# Design review: a nanobody against a GntR family transcriptional regulator

The site on this GntR family transcriptional regulator posed a problem of mixed chemistry. Aromatic and aliphatic side chains lay among polar and charged ones, spread across helices and loops, so a binder had to cover nonpolar surface without stranding groups that needed water or a hydrogen-bond partner.

Target sequence: MKPILDETKPIFLQIKEQLEDSIISGSIKTGERVPSTNEFASYYKINPATAAKGINELVDESILYKRRGVGMFVTEDAKQILIEKRRQSFYKNYLLPLKNEAEKLQISQEELKEMVERLEQDDEN

Starting nanobody (VHH): QLQLVESGGGLVQAGGSMRLSCAASRNTGTDVVGWHRQAPGKQRELVAKIFLTQLEYADSVKGRFTISRDNTKNTVYLQMNSLKVEDTAVYYCAAEDLPPWRIYWGQGTQVTVSS

All structures and outcomes here were predicted by a model, and none was measured in an experiment. Residues are numbered sequentially along each chain, without an antibody numbering scheme. Each variant was made from, and compared with, the best design so far, called the template.

## 1. F to N at position 51

In the starting design, F51 of the binder's CDR2 lay against the target's P35, F40, Y43 and Y44. With asparagine in its place, the variant ranked far worse and was set aside.

No reliable binding pose was predicted. The phenyl ring probably supplied a broad nonpolar face to this largely aromatic patch, which a small polar amide could not replace.

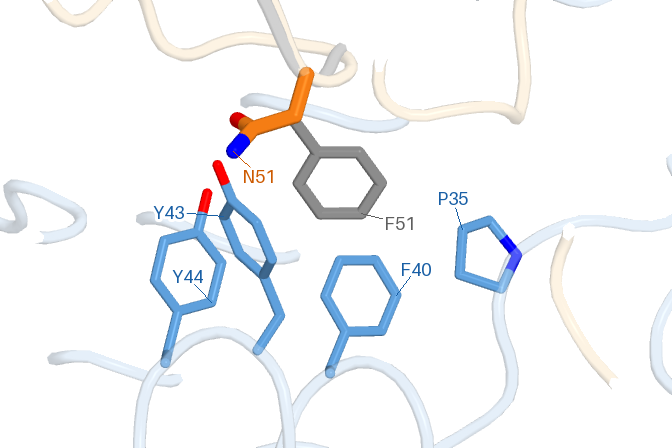
F to N at position 51, overlaid on the template's pose, with the old side chain gray, the new one orange and target residues P35, F40, Y43 and Y44 blue. Throughout, dashed lines are the polar contacts of just the one model drawn; the text counts only contacts that most of the models share.

## 2. G to F at position 29

G29 in CDR1 only grazed the target's S27 and I28. The modelled interface deteriorated sharply with phenylalanine, and glycine stayed.

The variant could not be placed on the target with confidence. There may have been no room for a ring, or the loop may have needed a backbone shape that glycine adopts most easily.

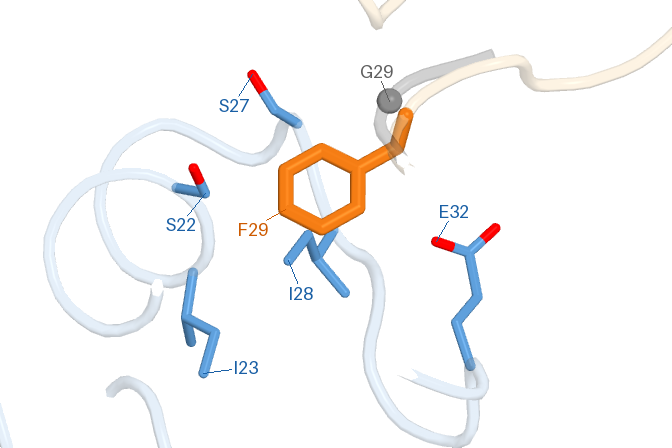
G to F at position 29, overlaid on the template's pose, with target residues S22, I23, S27, I28 and E32.

## 3. P to S at position 99

P99 in CDR3 rested against the target's E39. The serine variant ranked far worse and was not kept.

The predicted complex became uncertain as a whole, a large effect for such a modest contact. Proline restricts backbone rotation, so it may also have held CDR3 in a shape that suited the site.

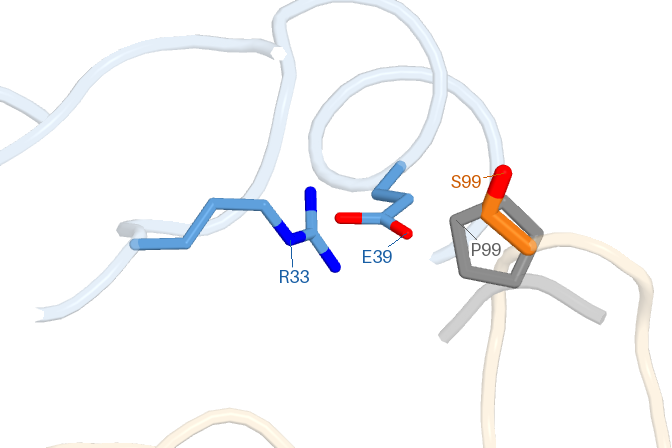
P to S at position 99, with target residues R33 and E39.

## 4. W to K at position 101 and I to E at position 103

Both substitutions fell in CDR3, where W101 brushed the target's S42 and I103 had no lasting target contact. The modelled interface improved, and this variant became the template.

Neither new residue touched the target consistently, but the binder's L98 gained contact with the target's Y43. Charged side chains may have suited these apparently exposed positions better than hydrophobic ones. Their separate contributions were unknown.

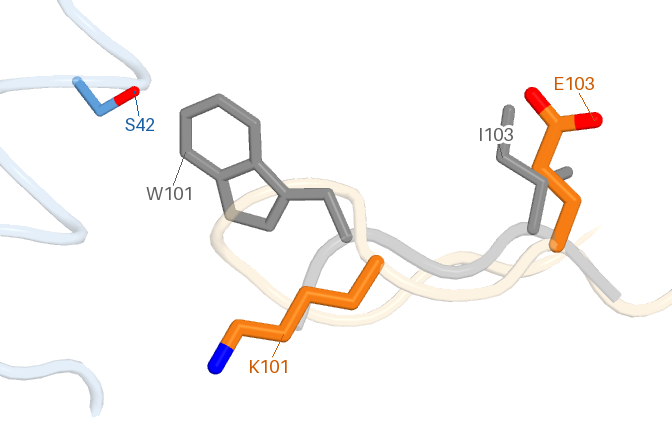
W to K at position 101 and I to E at position 103, with target residue S42.

## 5. P to T at position 100

P100 in CDR3 made no persistent contact with the target. With threonine there, the variant ranked far better, and the substitution was carried forward.

T100 also stayed off the target. The binder's K101 gained a hydrogen bond to the target's S42, while its L98 lost the contact with the target's Y43. The benefit was probably indirect: removing this proline may have let the loop settle differently. Neighbouring prolines thus responded very differently to replacement.

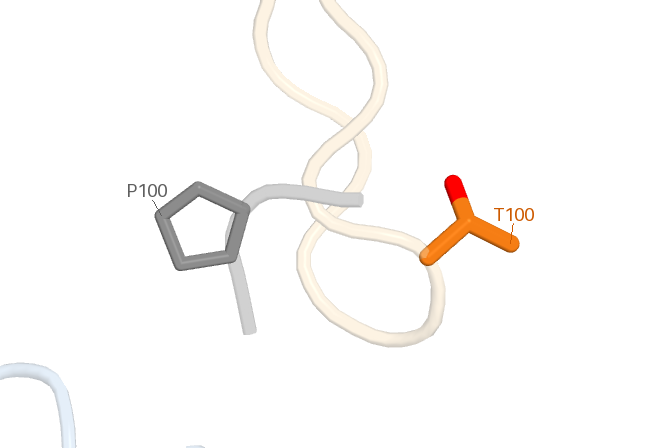
P to T at position 100, with the earlier binder overlaid on the new pose and no target residue near enough to draw.

## 6. T to N at position 30

T30 in CDR1 sat against the target's I28 and P35. Asparagine made the modelled interface deteriorate greatly, so the template stood.

N30 still touched I28 and formed a hydrogen bond to the backbone of the target's R33, but it lost P35. The binder's N27 also stopped packing against the target's E32. The longer amide likely fitted this space poorly, at a cost that its hydrogen bond did not repay.

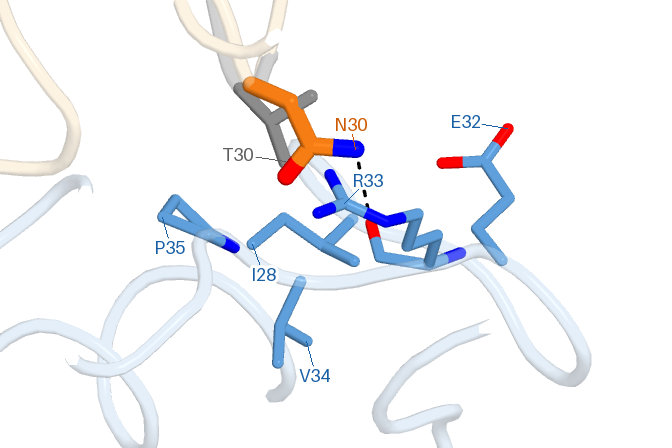
T to N at position 30, with target residues I28, E32, R33, V34 and P35.

## 7. T to S at position 30

Serine removed just a methyl group from the same threonine, beside the target's I28 and P35. The ranking was essentially unchanged, and the template kept T30.

S30 gave up I28, retained P35 and hydrogen-bonded to the backbone of the target's R33. The binder's L52 and L98 gained contacts with the target's L19 and P35, respectively. Since serine and asparagine both reached R33, compact size and contact with P35 more plausibly explained the difference between them.

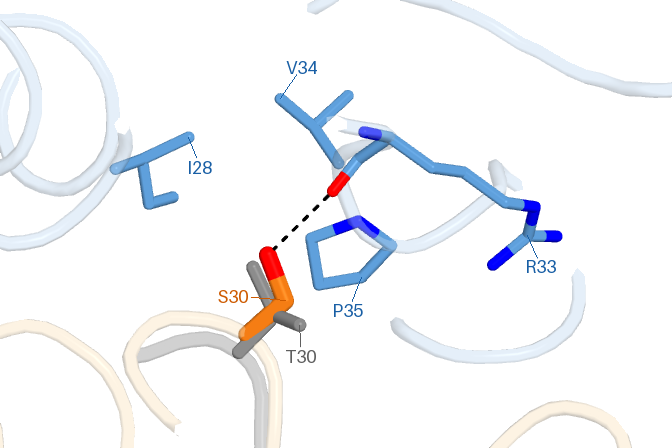
T to S at position 30, with target residues I28, R33, V34 and P35.

## 8. P to N at position 99

The binder's P99, now followed by threonine, still lay against the target's E39. The asparagine variant ranked worse and was dropped.

N99 instead touched and hydrogen-bonded to the target's R33. The binder's L52 gained the target's L19, but its K101 lost the bond to the target's S42. Together with the serine result on an earlier template, this suggested that proline's constraint on the loop mattered more here than a polar contact.

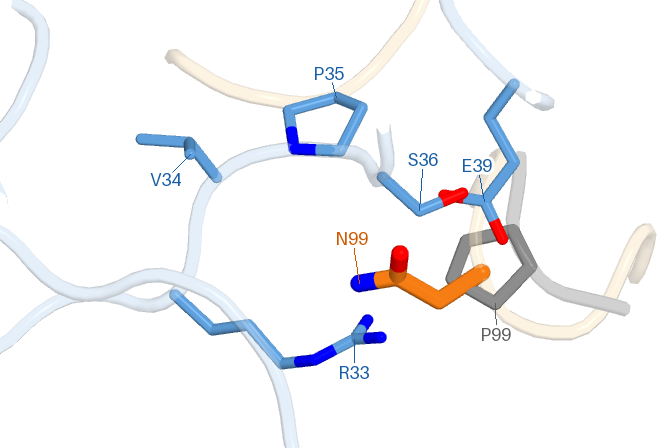
P to N at position 99, with target residues R33, V34, P35, S36 and E39.

## 9. D to Y at position 31 and Q to S at position 54

D31 in CDR1 had no regular target partner. Q54 in CDR2 lay against the target's Q18 and hydrogen-bonded to both Q18 and the I4 backbone. The modelled interface deteriorated severely, and neither substitution was retained.

Y31 found no partner either. S54 bonded to the target's Q18 and Y44 and packed against Y44, but no longer reached I4. The binder's N27, N71 and K101 lost contacts with the target's E32, K29 and S42, respectively. The shorter serine may have contributed, but so may the bulky tyrosine.

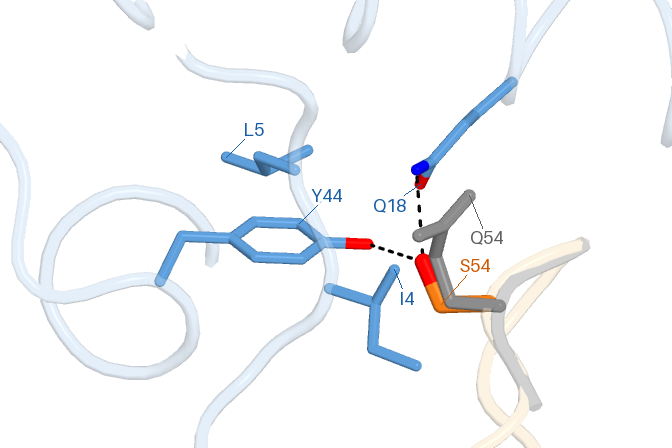
Q to S at position 54, with target residues I4, L5, Q18 and Y44.

## 10. E to D at position 56

E56 in CDR2 had touched the target's N-terminal segment in the starting design, but had no stable contact in the current template. The aspartate variant ranked better and became the new template.

D56 packed against the target's M1 and P3 and hydrogen-bonded to the I4 backbone. The binder's K49 gained packing with M1, and its L52 with the target's L19 and I28, although binder residues N27, Q54 and N71 gave up some contact. With charge unchanged, the shorter, less flexible side chain probably positioned its carboxylate more consistently.

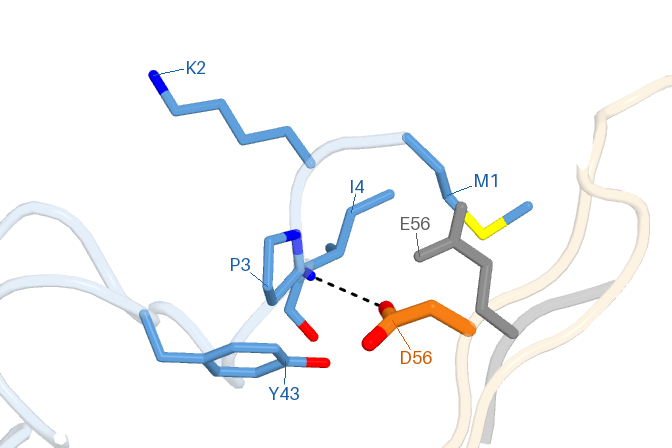
E to D at position 56, with target residues M1, K2, P3, I4 and Y43.

## 11. F to I at position 51 and L to G at position 98

The binder's F51 covered the target's P35, F40, Y43 and Y44, while L98 in CDR3 touched the target's E39. This variant ranked far worse, leaving the template unchanged.

No dependable pose emerged. Isoleucine is hydrophobic but lacks a flat ring, and glycine removes a side chain while loosening the backbone. Either change, or both, could have been responsible.

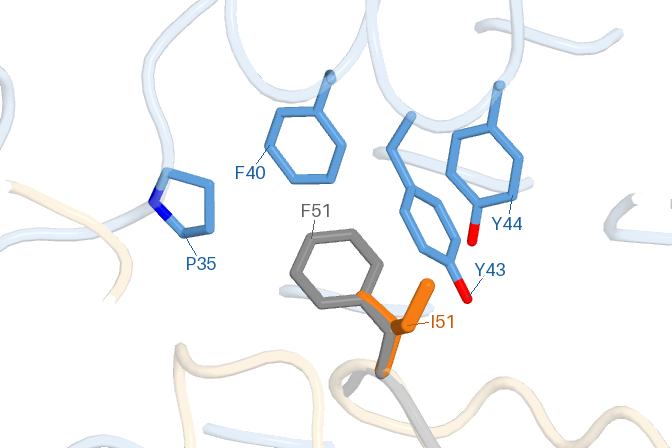
F to I at position 51, overlaid on the template's pose, with target residues P35, F40, Y43 and Y44.

## 12. D to F at position 56

The binder's D56 engaged the target's M1, P3 and I4 backbone. With phenylalanine, the modelled interface deteriorated, and aspartate was retained.

F56 made no sustained contact, and the binder's L46 and K49 both lost M1, although its Q54 regained packing with the target's Q18. Considering glutamate too, this position seemed to favor a short side chain able to accept a backbone hydrogen bond.

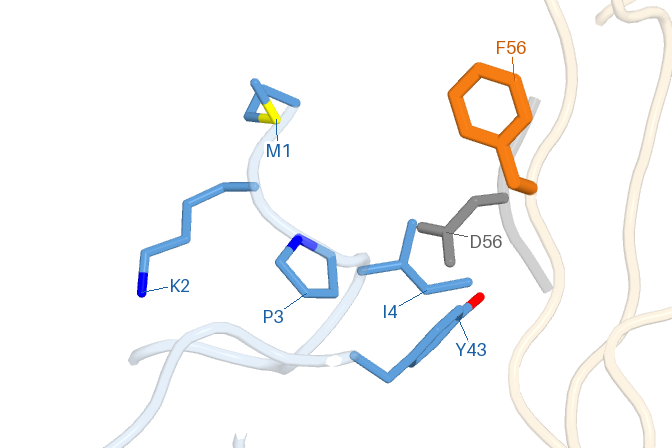
D to F at position 56, with target residues M1, K2, P3, I4 and Y43.

## 13. V to Y at position 32 and L to V at position 52

V32 in CDR1 touched the target's Y43, and L52 in CDR2 nestled among the target's Q18, L19, I28 and F40. The pair ranked far worse and was discarded.

The model gave no trustworthy placement for this binder. Tyrosine might have crowded Y43, and valine might have fallen short of the surface leucine covered, but the variant did not separate these effects.

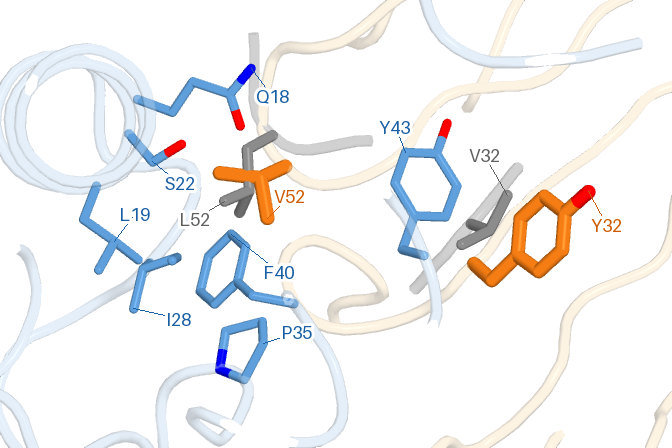
V to Y at position 32 and L to V at position 52, with target residues Q18, L19, S22, I28, P35, F40 and Y43.

## 14. Q to L at position 54

The binder's Q54 hydrogen-bonded to the target's Q18 and I4 backbone and leaned on its Y44. Leucine brought a large deterioration in the modelled interface and was not adopted.

L54 packed against the target's L5 and Y44, but glutamine's hydrogen bonds were gone. The binder's D56 also lost its bond to I4, and its L52 lost the target's L19. The amide probably linked the target's N-terminal segment and helix in a way that nonpolar packing could not.

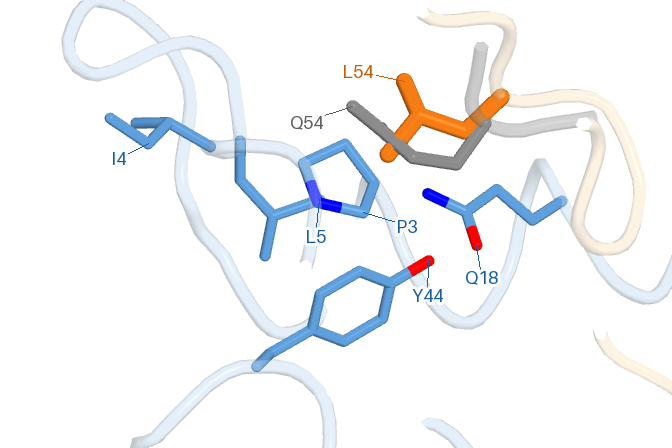
Q to L at position 54, with target residues P3, I4, L5, Q18 and Y44.

## 15. K to Y at position 49

K49 in CDR2 lay along the target's M1 and Y43, hydrogen-bonding to Y43 and the M1 backbone. The tyrosine variant ranked far worse, so lysine remained.

Y49 kept only the packing with M1. The binder's L52 lost the target's L19 and I28, and its Q54 lost the bond to the target's Q18, despite gains at binder residues N27 and N71. Lysine's flexible chain and terminal amine likely combined packing and hydrogen bonding in a geometry unavailable to a rigid ring.

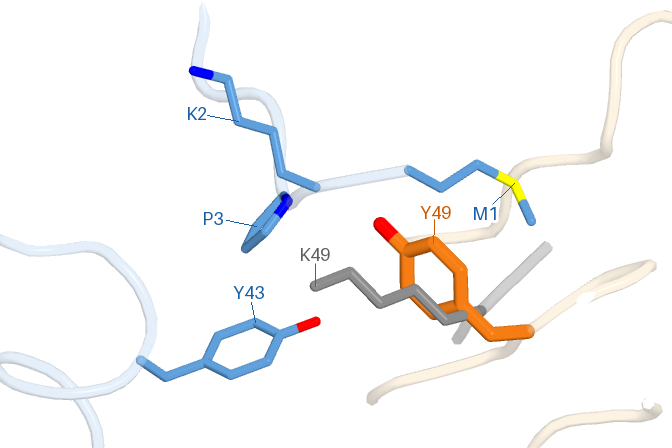
K to Y at position 49, with target residues M1, K2, P3 and Y43.

## 16. L to K at position 52

The binder's L52 contacted the target's Q18, L19, I28 and F40. The modelled interface deteriorated drastically with lysine, and the template was kept.

No convincing complex was predicted. Placing a charged amine against this mostly hydrophobic surface probably meant shedding water without a compensating partner.

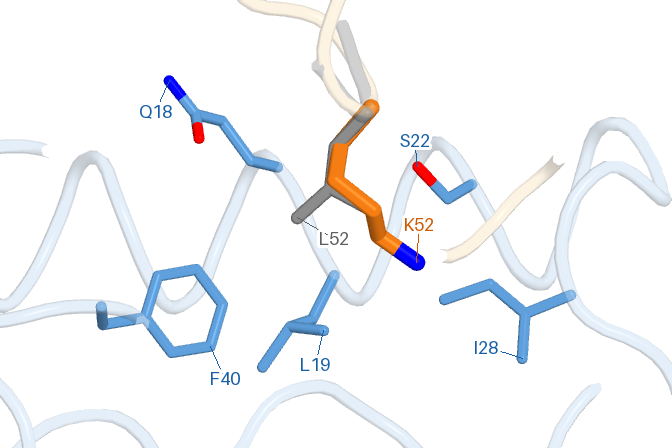
L to K at position 52, overlaid on the template's pose, with target residues Q18, L19, S22, I28 and F40.

## The best design and what the predictions favored

Variant 10 was the best overall and ranked far better than the start, with a confidently predicted interface. It carried E to D at position 56, P to T at position 100, W to K at position 101 and I to E at position 103.

Final nanobody: QLQLVESGGGLVQAGGSMRLSCAASRNTGTDVVGWHRQAPGKQRELVAKIFLTQLDYADSVKGRFTISRDNTKNTVYLQMNSLKVEDTAVYYCAAEDLPTKREYWGQGTQVTVSS

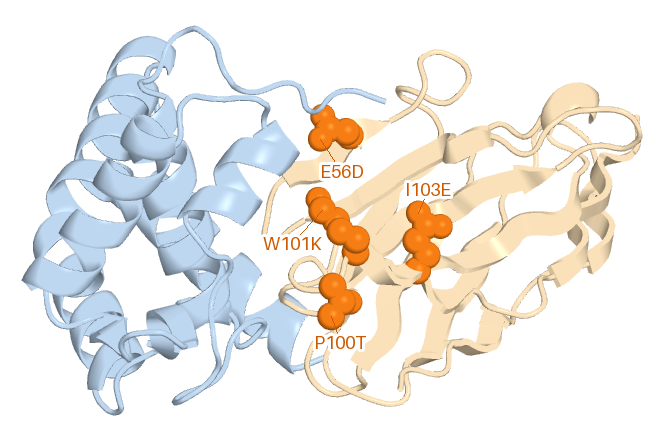
The whole final complex, with the target pale blue, the binder pale orange and side chains that differ from the start as orange spheres.

The predictions favored a hydrophobic centre in CDR2, with aromatic F51 on the target's P35, F40, Y43 and Y44, and aliphatic L52 against its L19, I28 and F40. Beside it, they favored polar side chains of suitable reach: the binder's K49, Q54 and D56 all hydrogen-bonded to the target's N-terminal backbone. Binder residues N27, V32, L46, N71 and L98 completed the interface, though none was varied alone.

In the other loops, the preferred binder had glycine at 29, a small hydroxyl side chain at 30, proline at 99 and threonine at 100, with K101 and E103 supported only as a pair. The predictions argued against a small amide at 51, lysine's charge at 52, rings at 29, 49 or 56, and trading the hydrogen bonds at 54 for nonpolar contact. At 30 and 99, they favored keeping the existing fit over gaining a hydrogen bond through asparagine.